The starting design is a 63-residue helical minibinder set against a protein-glutamate O-methyltransferase from Silvanigrellaceae. All structures and outcomes here are computed, not measured by experiment.

Target sequence: MHELNDEVFLFFSRFIESEIGIQYNETNRYLLLSRIQNIAKFLNFSDIDSLWKDIKTHGVNESAKSLILDIATNNETSFFRDPHVFDFFKNEFILNIMKNKDKIRIWSAAASTGQEAYSLAMIMSELNEKGLNKSYEIIATDISERVLKQAENGTYSQLEIQRGLPMNLMVKYFDQVSIDNSSLPFYKVKKELSSHIKFMQLNLLNPWHHQGNFDIIFCRNVLIYQSVENKKQIISRFAKMLLPGGYLILGGAESLLQLSNDYDLEVFGNASVHKLKADIVQNI

Starting binder: SLEAEFNWLLGAALYAMAKTEARRELRARGDDDDDDDAEEALIVEYFDYYLQKARRVMRAMNQ

This is the structural model for those sequences.
């Protein structure tokens, strides 16, 4: 049984918050424990105690800092996470709201290992095969260059596939890659999907340098750990990156209550989505 | 391919079993909170366990 020492917990939680604004507390303490164990493993320490002793003696060097922040922001996710959001994207957003628009710009903010971006690409590919004929571009961003390289490579384990990817889409859009004869294969996404996605490193708290004019922004399950002030600033900046009538999609446990007046809440089935108010002035 | 479909079905069965055991362990710990992150961590552990068992059975069947 592993129990995270309060001194170790406090150091890592404060370090991470000071660097990237992400907050760890008692409700997600076990997650930080798991992440510290991975950090120790990557740095060739036998356990957390050994890692902590080294940090107390030598401090945190630049490579350790980069690894800590990469792992601290790496959230486990799935293909088609919260399926009701993707039902909105396909059936209301693309097929109805955007029916007269031939080119769709999508931002997957904090894309992690890429499952969200590839889920969106699979929806667009399936619709286009059925005659939709819309071009699209997905900008997928994350603070961690490590997870972005994994997302760009687009190779997933059997367990990662089982997290939300239907069999027919796996067979259609992924190639098997064998590691050895005694294990289940890995699955690599086909270039017909990945060619629509641009991967880019981005810290949401830093200035943003990519082109705006997005029709829809997905920023799911990442803001929940930010301070209220950081949430307000990020959400306000999203409003300036959206085209008129554009949408912001948050995670299911995330709300704009007392954070922003730039959006109208809309409900589609079980999906809650945020439409940019018509009077918000865009920066082009 | 038939191999890809079989592997997906095997993976689905292992994943379903892993989810069942993860929920059972969370209840046994007395954790009444619906913490998806804790459940996911246990799912990884049980999936690897069941995969190793399935591989031993498959090797034995091929002998």
């Amino acid at each position: 049984m592993h129990e995270l020492n309060d001194e170790v917990f406090l150091f890592f939680s404060r370090f991470i918050e000071s660097e990237i604004g992400i907050q760890y507390n008692e409700t997600n303490r076990y997650l930080l424990l798991s992440r510290i164990q991975n950090i120790a493993k990557f740095l060739n320490f036998s356990d957390i105690d050994s890692l902590w002793k080294d940090i107390k003696t030598h401090g945190v060097n630049e490579s350790a800092k980069s690894l800590i922040l990469d792992i601290a922001t790496n959230n486990e996710t799935s293909f088609f996470r919260d399926p009701h959001v993707f039902d909105f994207f396909k059936n209301e957003f693309i097929l109805n709201i955007m029916k007269n628009k031939d080119k769709i710009r999508i931002w997957s903010a904090a894309a992690s290992t890429g499952q969200e971006a590839y889920s969106l690409a699979m929806i667009m590919s399936e619709l286009n095969e059925k005659g939709l004929n819309k071009s699209y571009e997905i900008i997928a961003t994350d603070i961690s260059e490590r997870v972005l390289k994994q997302a760009e490579n687009g190779t997933y384990s059997q367990l990662e596939i089982q997290r939300g990817l239907p069999m027919n889409l796996m067979v259609k859009y992924f190639d098997q890659v064998s590691i050895d004869n005694s294990s289940l294969p890995f699955y690599k996404v086909k270039k017909e999907l990945s060619s629509h996605i641009k991967f880019m490193q981005l810290n949401l708290l830093n200035p943003w340098h990519h082109q705006g004019n997005f029709d829809i922004i997905f920023c799911r399950n990442v803001l929940i750990y930010q301070s209220v002030e950081n949430k307000k600033q990020i959400i306000s900046r999203f409003a300036k990156m959206l085209l008129p009538g554009g949408y912001l999609i948050l995670g299911g446990a995330e709300s704009l209550l007392q954070l922003s007046n730039d959006y109208d809440l809309e409900v589609f089935g079980n999906a809650s989505v945020h439409k940019l108010k018509a009077d918000i002035v865009q920066n082009i | 391919s038939l191999e890809a479909e079989f592997n997906w079905l095997l993976g689905a069965a292992l994943y379903a079993m892993a989810k069942t055991e993860a929920r059972r362990e969370l209840r046994a710990r007395g954790d009444d909170d619906d913490d998806d992150d804790a459940e996911e961590a246990l799912i990884v552990e049980y999936f690897d366990y069941y995969l190793q068992k399935a591989r031993r059975v498959m090797r034995a069947m091929n002998q």

On binder helix 1, Trp8 lies against target Pro166, Met167 and Met170 and hydrogen-bonds to the Leu165 backbone, while Tyr15 meets target Leu159, Gln162 and Arg163. On helix 2, Glu40 forms a salt bridge with target Arg163, Val44 and Phe47 rest on target Leu159, and Leu51 and Arg55 reach the target loop from Ser182 to Leu184. Each variant is built from and compared with the template, the best design so far.

## Variant 1: A12M, A38G

Against the target, the A12M/A38G variant is predicted to perform far worse than the template. No reliable pose emerges. Binder Ala12 hydrogen-bonds through its backbone to target Gln162, whereas Ala38 has no lasting contact. Methionine may crowd the interface, or glycine may loosen helix 2. The starting design remains the template.

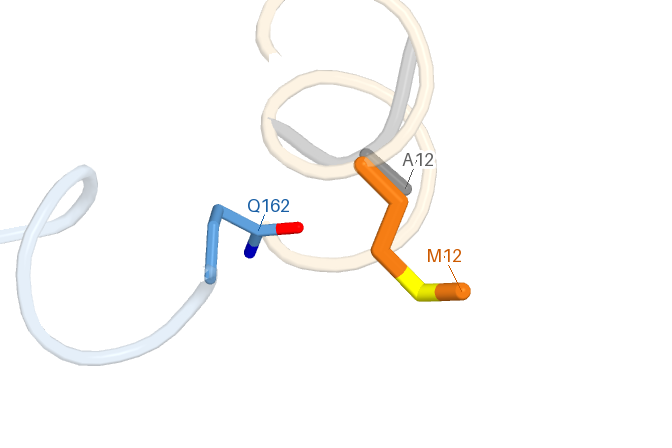
A12M laid onto the template's pose beside target Gln162, with the old side chain gray, the new one orange and the target blue. Only one of the repeated predictions is pictured each time, with dashes for its possible hydrogen bonds; the text counts only contacts that most of the models share.

## Variant 2: E40D, V44P

With E40D and V44P, predicted binding goes up. Binder Asp40 keeps the salt bridge to target Arg163 and now also packs against it. It still touches target Glu76, but without Glu40's close approach of like charges, so the shorter acid may ease repulsion. Binder Pro44 meets target Leu159 as valine does. Their contributions cannot be separated, and both enter the template.

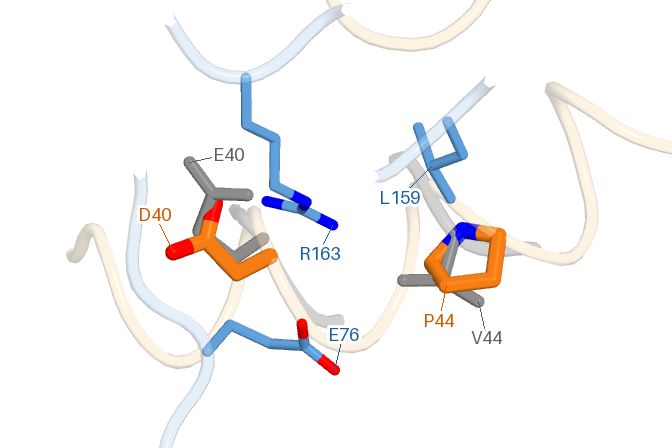
E40D and V44P with target Glu76, Leu159 and Arg163.

## Variant 3: W8Y, Q52R

As modelled, the W8Y/Q52R variant may well bind less tightly than the template. Binder Tyr8 retains tryptophan's partners, adds packing against target Ile161 and Leu165, and gains hydrogen bonds to Gln162 and the Met167 backbone. Binder position 52 has no steady partner either way. The contacts do not explain the decline, and neither replacement is kept.

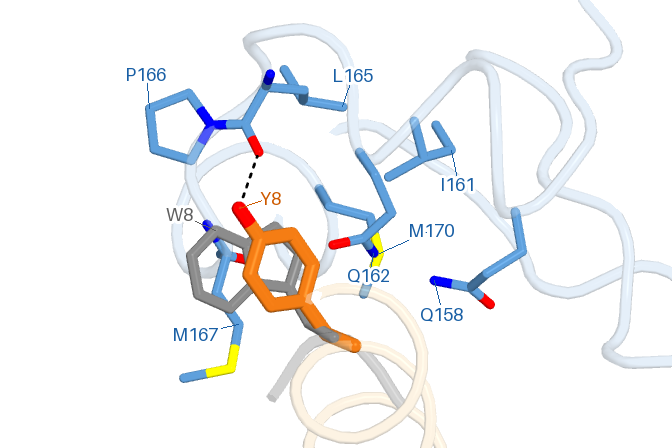
W8Y among target Ile161, Leu165, Pro166, Met167 and Met170.

## Variant 4: W8Y, M58Y

The computed effect of W8Y and M58Y on binding, judged against the template, is a reduction. Binder Tyr8 sits as in variant 3, and position 58 makes no sustained contact. The shared replacement suggests that tryptophan's broader ring suits this nonpolar patch, though W8Y is not isolated. The template stands.

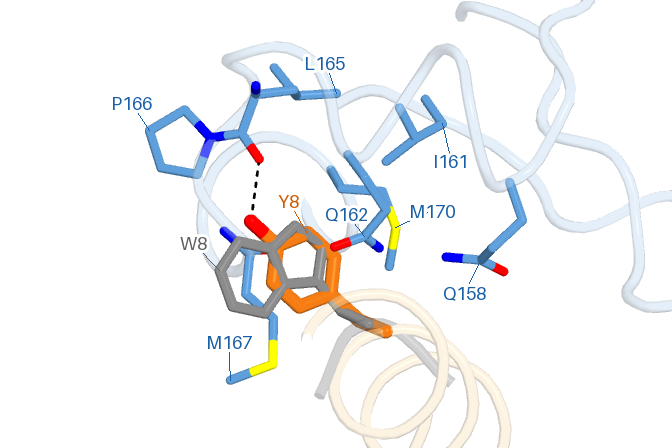
W8Y beside target Gln162, Pro166, Met167 and Met170.

## Variant 5: E5L, P44F, F47Y

For E5L, P44F and F47Y, the predicted outcome is a large loss of affinity. In the template, binder Glu5 touches target Met167, and Pro44 and Phe47 share target Leu159. The variant cannot be placed with confidence. Extra bulk around Leu159 is a plausible but unproven cause, and all three replacements are dropped.

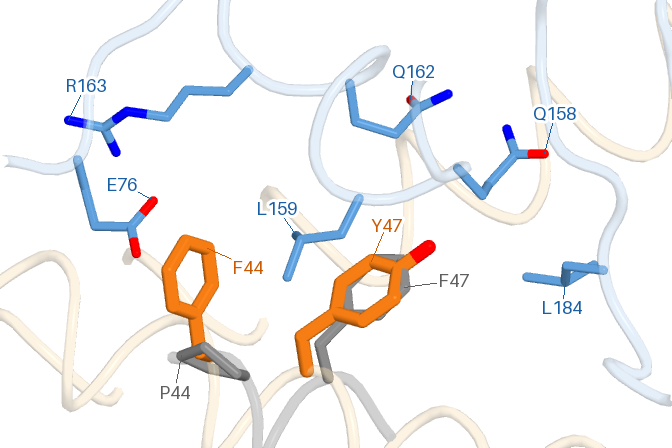
F47Y and P44F with target Gln158, Leu159, Gln162 and Arg163.

## Variant 6: W8Y, P44A, Q52R

If we introduce W8Y, P44A and Q52R, we expect much looser binding. This is variant 3 plus P44A, so the steeper fall points to binder Ala44, which only grazes target Leu159 and Arg163. A methyl group is probably too small to replace proline's packing. Elsewhere, binder Arg55 leaves target Ser183, and binder Asn7 gains a hydrogen bond to target Gln176. Nothing is carried forward.

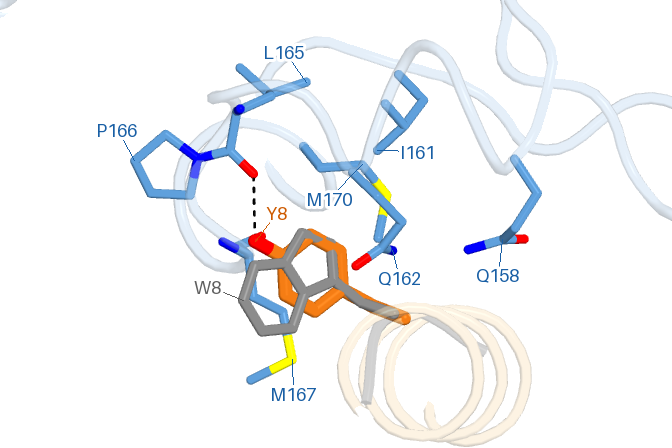
W8Y with target Ile161, Gln162, Leu165 and Met167.

## Variant 7: E45A, L51E, R55L

Against the target, the E45A/L51E/R55L variant is predicted to perform better than the template. Binder Glu51 keeps leucine's contact with target Leu184, adds Ser183 and hydrogen-bonds to the Leu184 backbone. Binder Leu55 takes over arginine's packing against Ser183, while position 45 stays unengaged.

Nearby, binder Gln52 and Arg59 gain hydrogen bonds to the backbones of target Ser182 and Asn181, respectively, and binder Leu10 reaches target Leu184. This loop's backbone seems to reward polar partners, although no single replacement can take the credit. All three join the template.

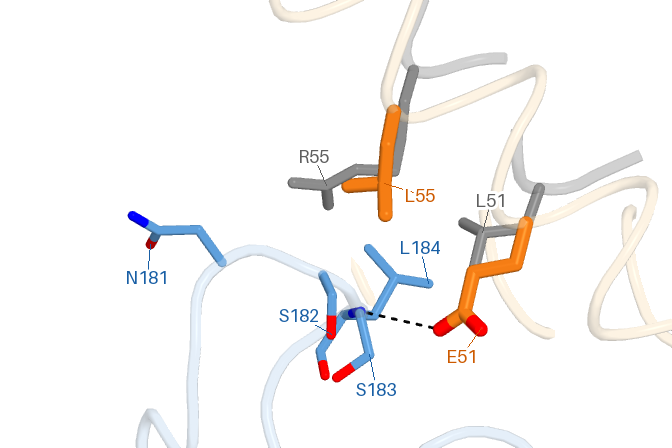
R55L and L51E along target Asn181, Ser182, Ser183 and Leu184.

## Variant 8: P44A, E51F

With P44A and E51F, predicted binding goes down sharply, and the pose is uncertain. Alanine offers target Leu159 less surface, and phenylalanine's side chain cannot reproduce glutamate's hydrogen bond to target Leu184. Either could matter, and the template is unchanged.

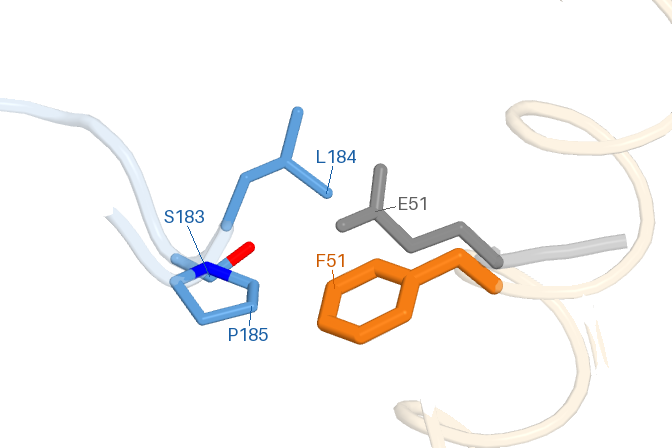
E51F beside target Ser183, Leu184 and Pro185.

## Variant 9: N7L, F47V

As modelled, the N7L/F47V variant may well bind far less tightly than the template, and it has no dependable placement. In the template, binder Asn7 makes a backbone hydrogen bond to target Gln158 and touches Pro185, while binder Phe47 covers target Gln158 and Leu159. Valine may fall short of that surface, or leucine may fit asparagine's partly polar site poorly. Both are set aside.

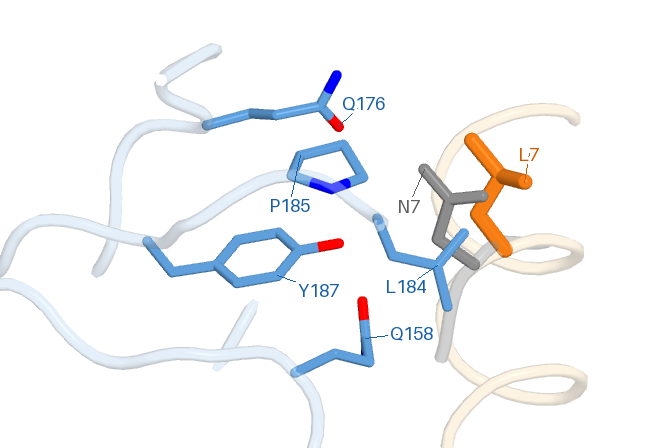
N7L laid onto the template's pose near target Gln158, Gln176 and Pro185.

## Variant 10: A12S, E51F, Q52R

The computed effect of A12S, E51F and Q52R on binding is a large reduction from the template. Binder Ala12 only brushes target Gln162, but Glu51 and Gln52 both hydrogen-bond to the target loop's backbone. Disturbing those bonds may be responsible, though there is no trustworthy pose to check. The template stays.

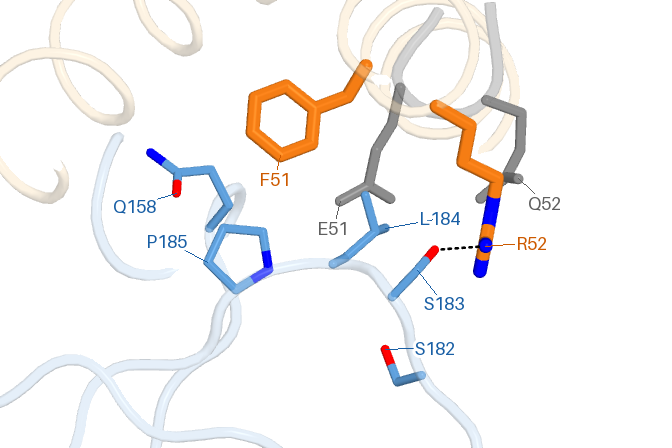
E51F and Q52R with target Ser182, Ser183, Leu184 and Pro185.

## Variant 11: E5I, W8Y

For E5I and W8Y, the predicted outcome is essentially no change in affinity. Binder Ile5 rests on target Met167 as glutamate does, Tyr8 occupies tryptophan's patch, and binder Asp37 gains a salt bridge to target Arg81. That bridge, or a nonpolar neighbor for Met167, may offset a cost of tyrosine. Neither replacement is adopted.

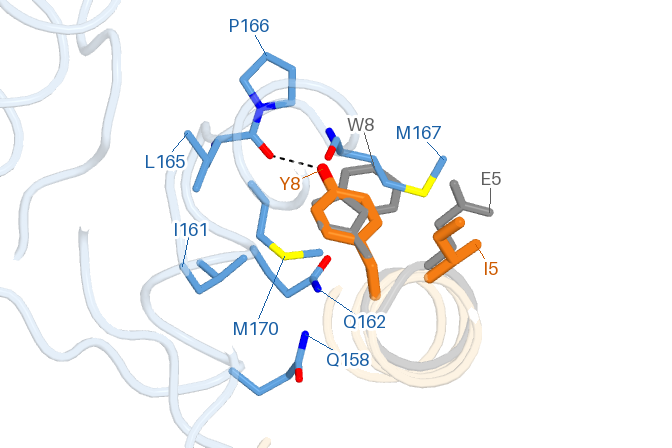
W8Y and E5I near target Pro166, Met167 and Met170.

## Variant 12: E3K, W8Y, E51F

If we introduce E3K, W8Y and E51F, we expect far looser binding. Binder Lys3 loses glutamate's hydrogen bond to target Gln176, and Tyr8 holds its patch without the backbone bond to target Gln162. Binder Phe51 lies against target Gln158, Leu184 and Pro185 but makes no hydrogen bond. Binder Leu10, Gln52 and Leu55 also lose their loop contacts, which new packing elsewhere apparently cannot make up for. The template is retained.

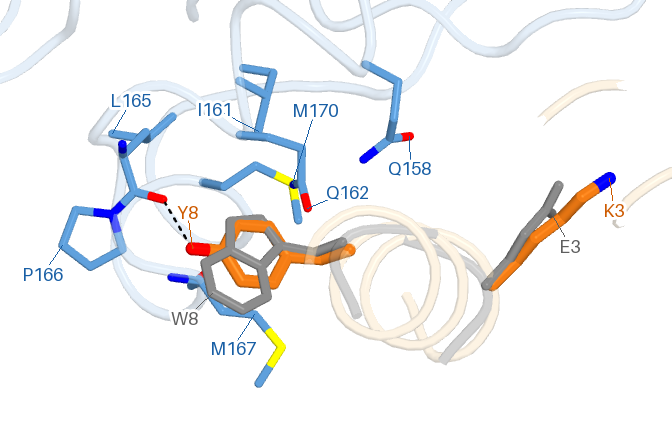
W8Y and E3K, with target Gln162, Leu165, Met167 and Met170 drawn.

## Variant 13: E3L, F47L

Against the target, the E3L/F47L variant is predicted to perform far worse than the template, with no settled pose. Binder Leu3 lacks a polar group for target Gln176, and Leu47 lacks the flat ring that covers target Gln158 and Leu159. Either loss could contribute, and both replacements are discarded.

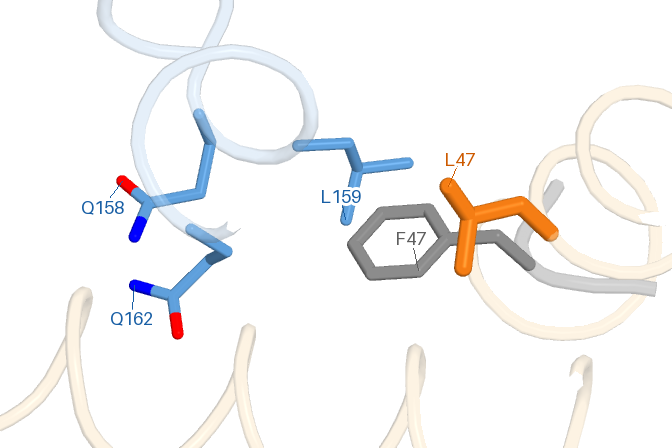
F47L with target Gln158, Leu159 and Gln162.

## Variant 14: A4M, W8Y, Q52R

With A4M, W8Y and Q52R, predicted binding stays about level. Binder Met4 packs against target Met170, Val171 and Gln176, which alanine scarcely reaches, and also Tyr187. Binder Tyr8 sits as usual, and Leu9 gains target Met167. However, binder Arg52 loses glutamine's bond to target Ser182, and binder Asp40 loses its Glu76 contact and Arg163 salt bridge with the target. Gains and losses may cancel, and the template stands.

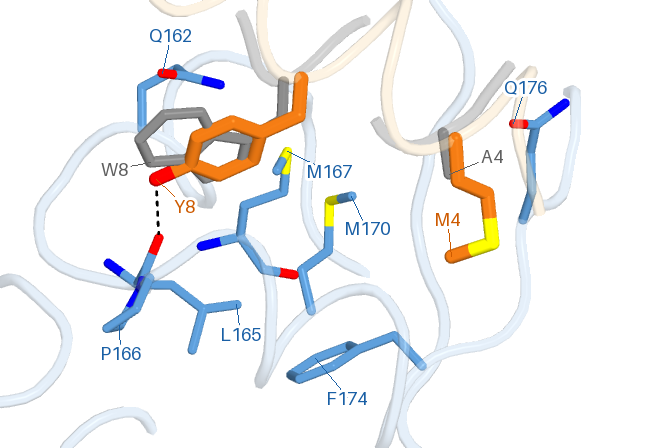
W8Y and A4M among target Met167, Met170, Phe174 and Gln176.

## Variant 15: A12E, F47L, L55R

As modelled, the A12E/F47L/L55R variant may well bind far less tightly than the template. Its placement is unresolved. Binder Glu12 brings bulk and charge beside target Gln162, Leu47 again removes the ring over target Leu159, and Arg55 restores the starting residue by target Ser183. The cause cannot be singled out, and none is kept.

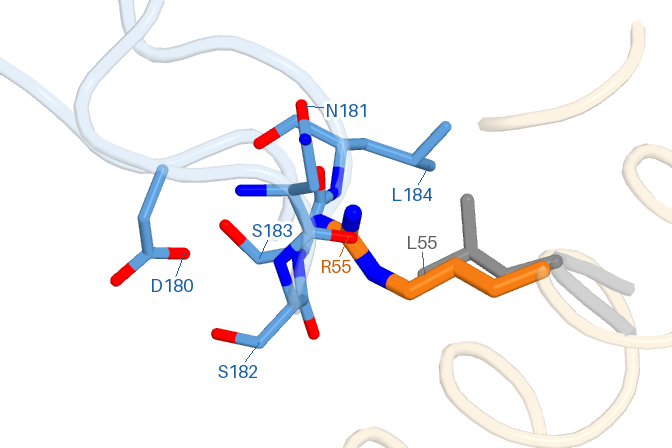
L55R laid onto the template's pose beside target Asn181, Ser182 and Ser183.

## The final design and what the target favors

The best design is variant 7, carrying E40D, V44P, E45A, L51E and R55L. It is predicted to bind far better than the start, with a confidently modelled interface.

Final binder: SLEAEFNWLLGAALYAMAKTEARRELRARGDDDDDDDAEDALIPAYFDYYEQKALRVMRAMNQ

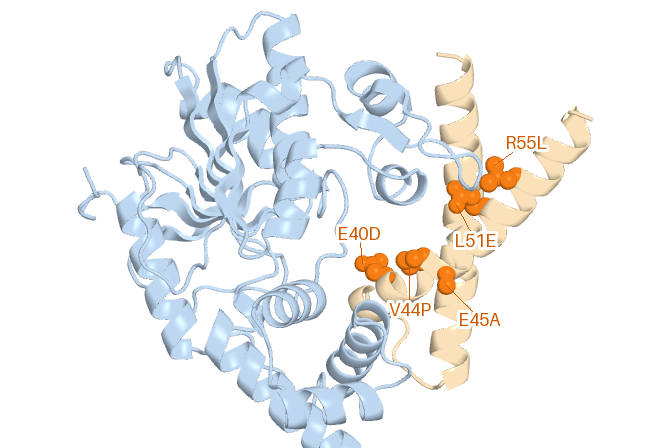
The final complex, with the target pale blue, the binder pale orange and side chains that differ from the start as orange spheres.

The predictions favor a large aromatic at binder position 8, against target Pro166, Met167 and Met170. Tryptophan is the safer choice, since tyrosine variants at best draw level. Around target Leu159, they favor binder Tyr15, compact Pro44 and Phe47. Every variant replacing Pro44 or Phe47 fares far worse, as does every one enlarging Ala12, though always alongside other replacements.

At the edges, they favor polar partners: a short acid at binder position 40 for target Arg163, binder Glu3 for target Gln176, and binder Glu51, Gln52 and Arg59 for the target backbone from Asn181 to Leu184, with binder Leu10 and Leu55 packing alongside. They argue against alanine at binder position 44, aliphatic residues at 47, and phenylalanine at 51, which trades a loop hydrogen bond for nonpolar bulk.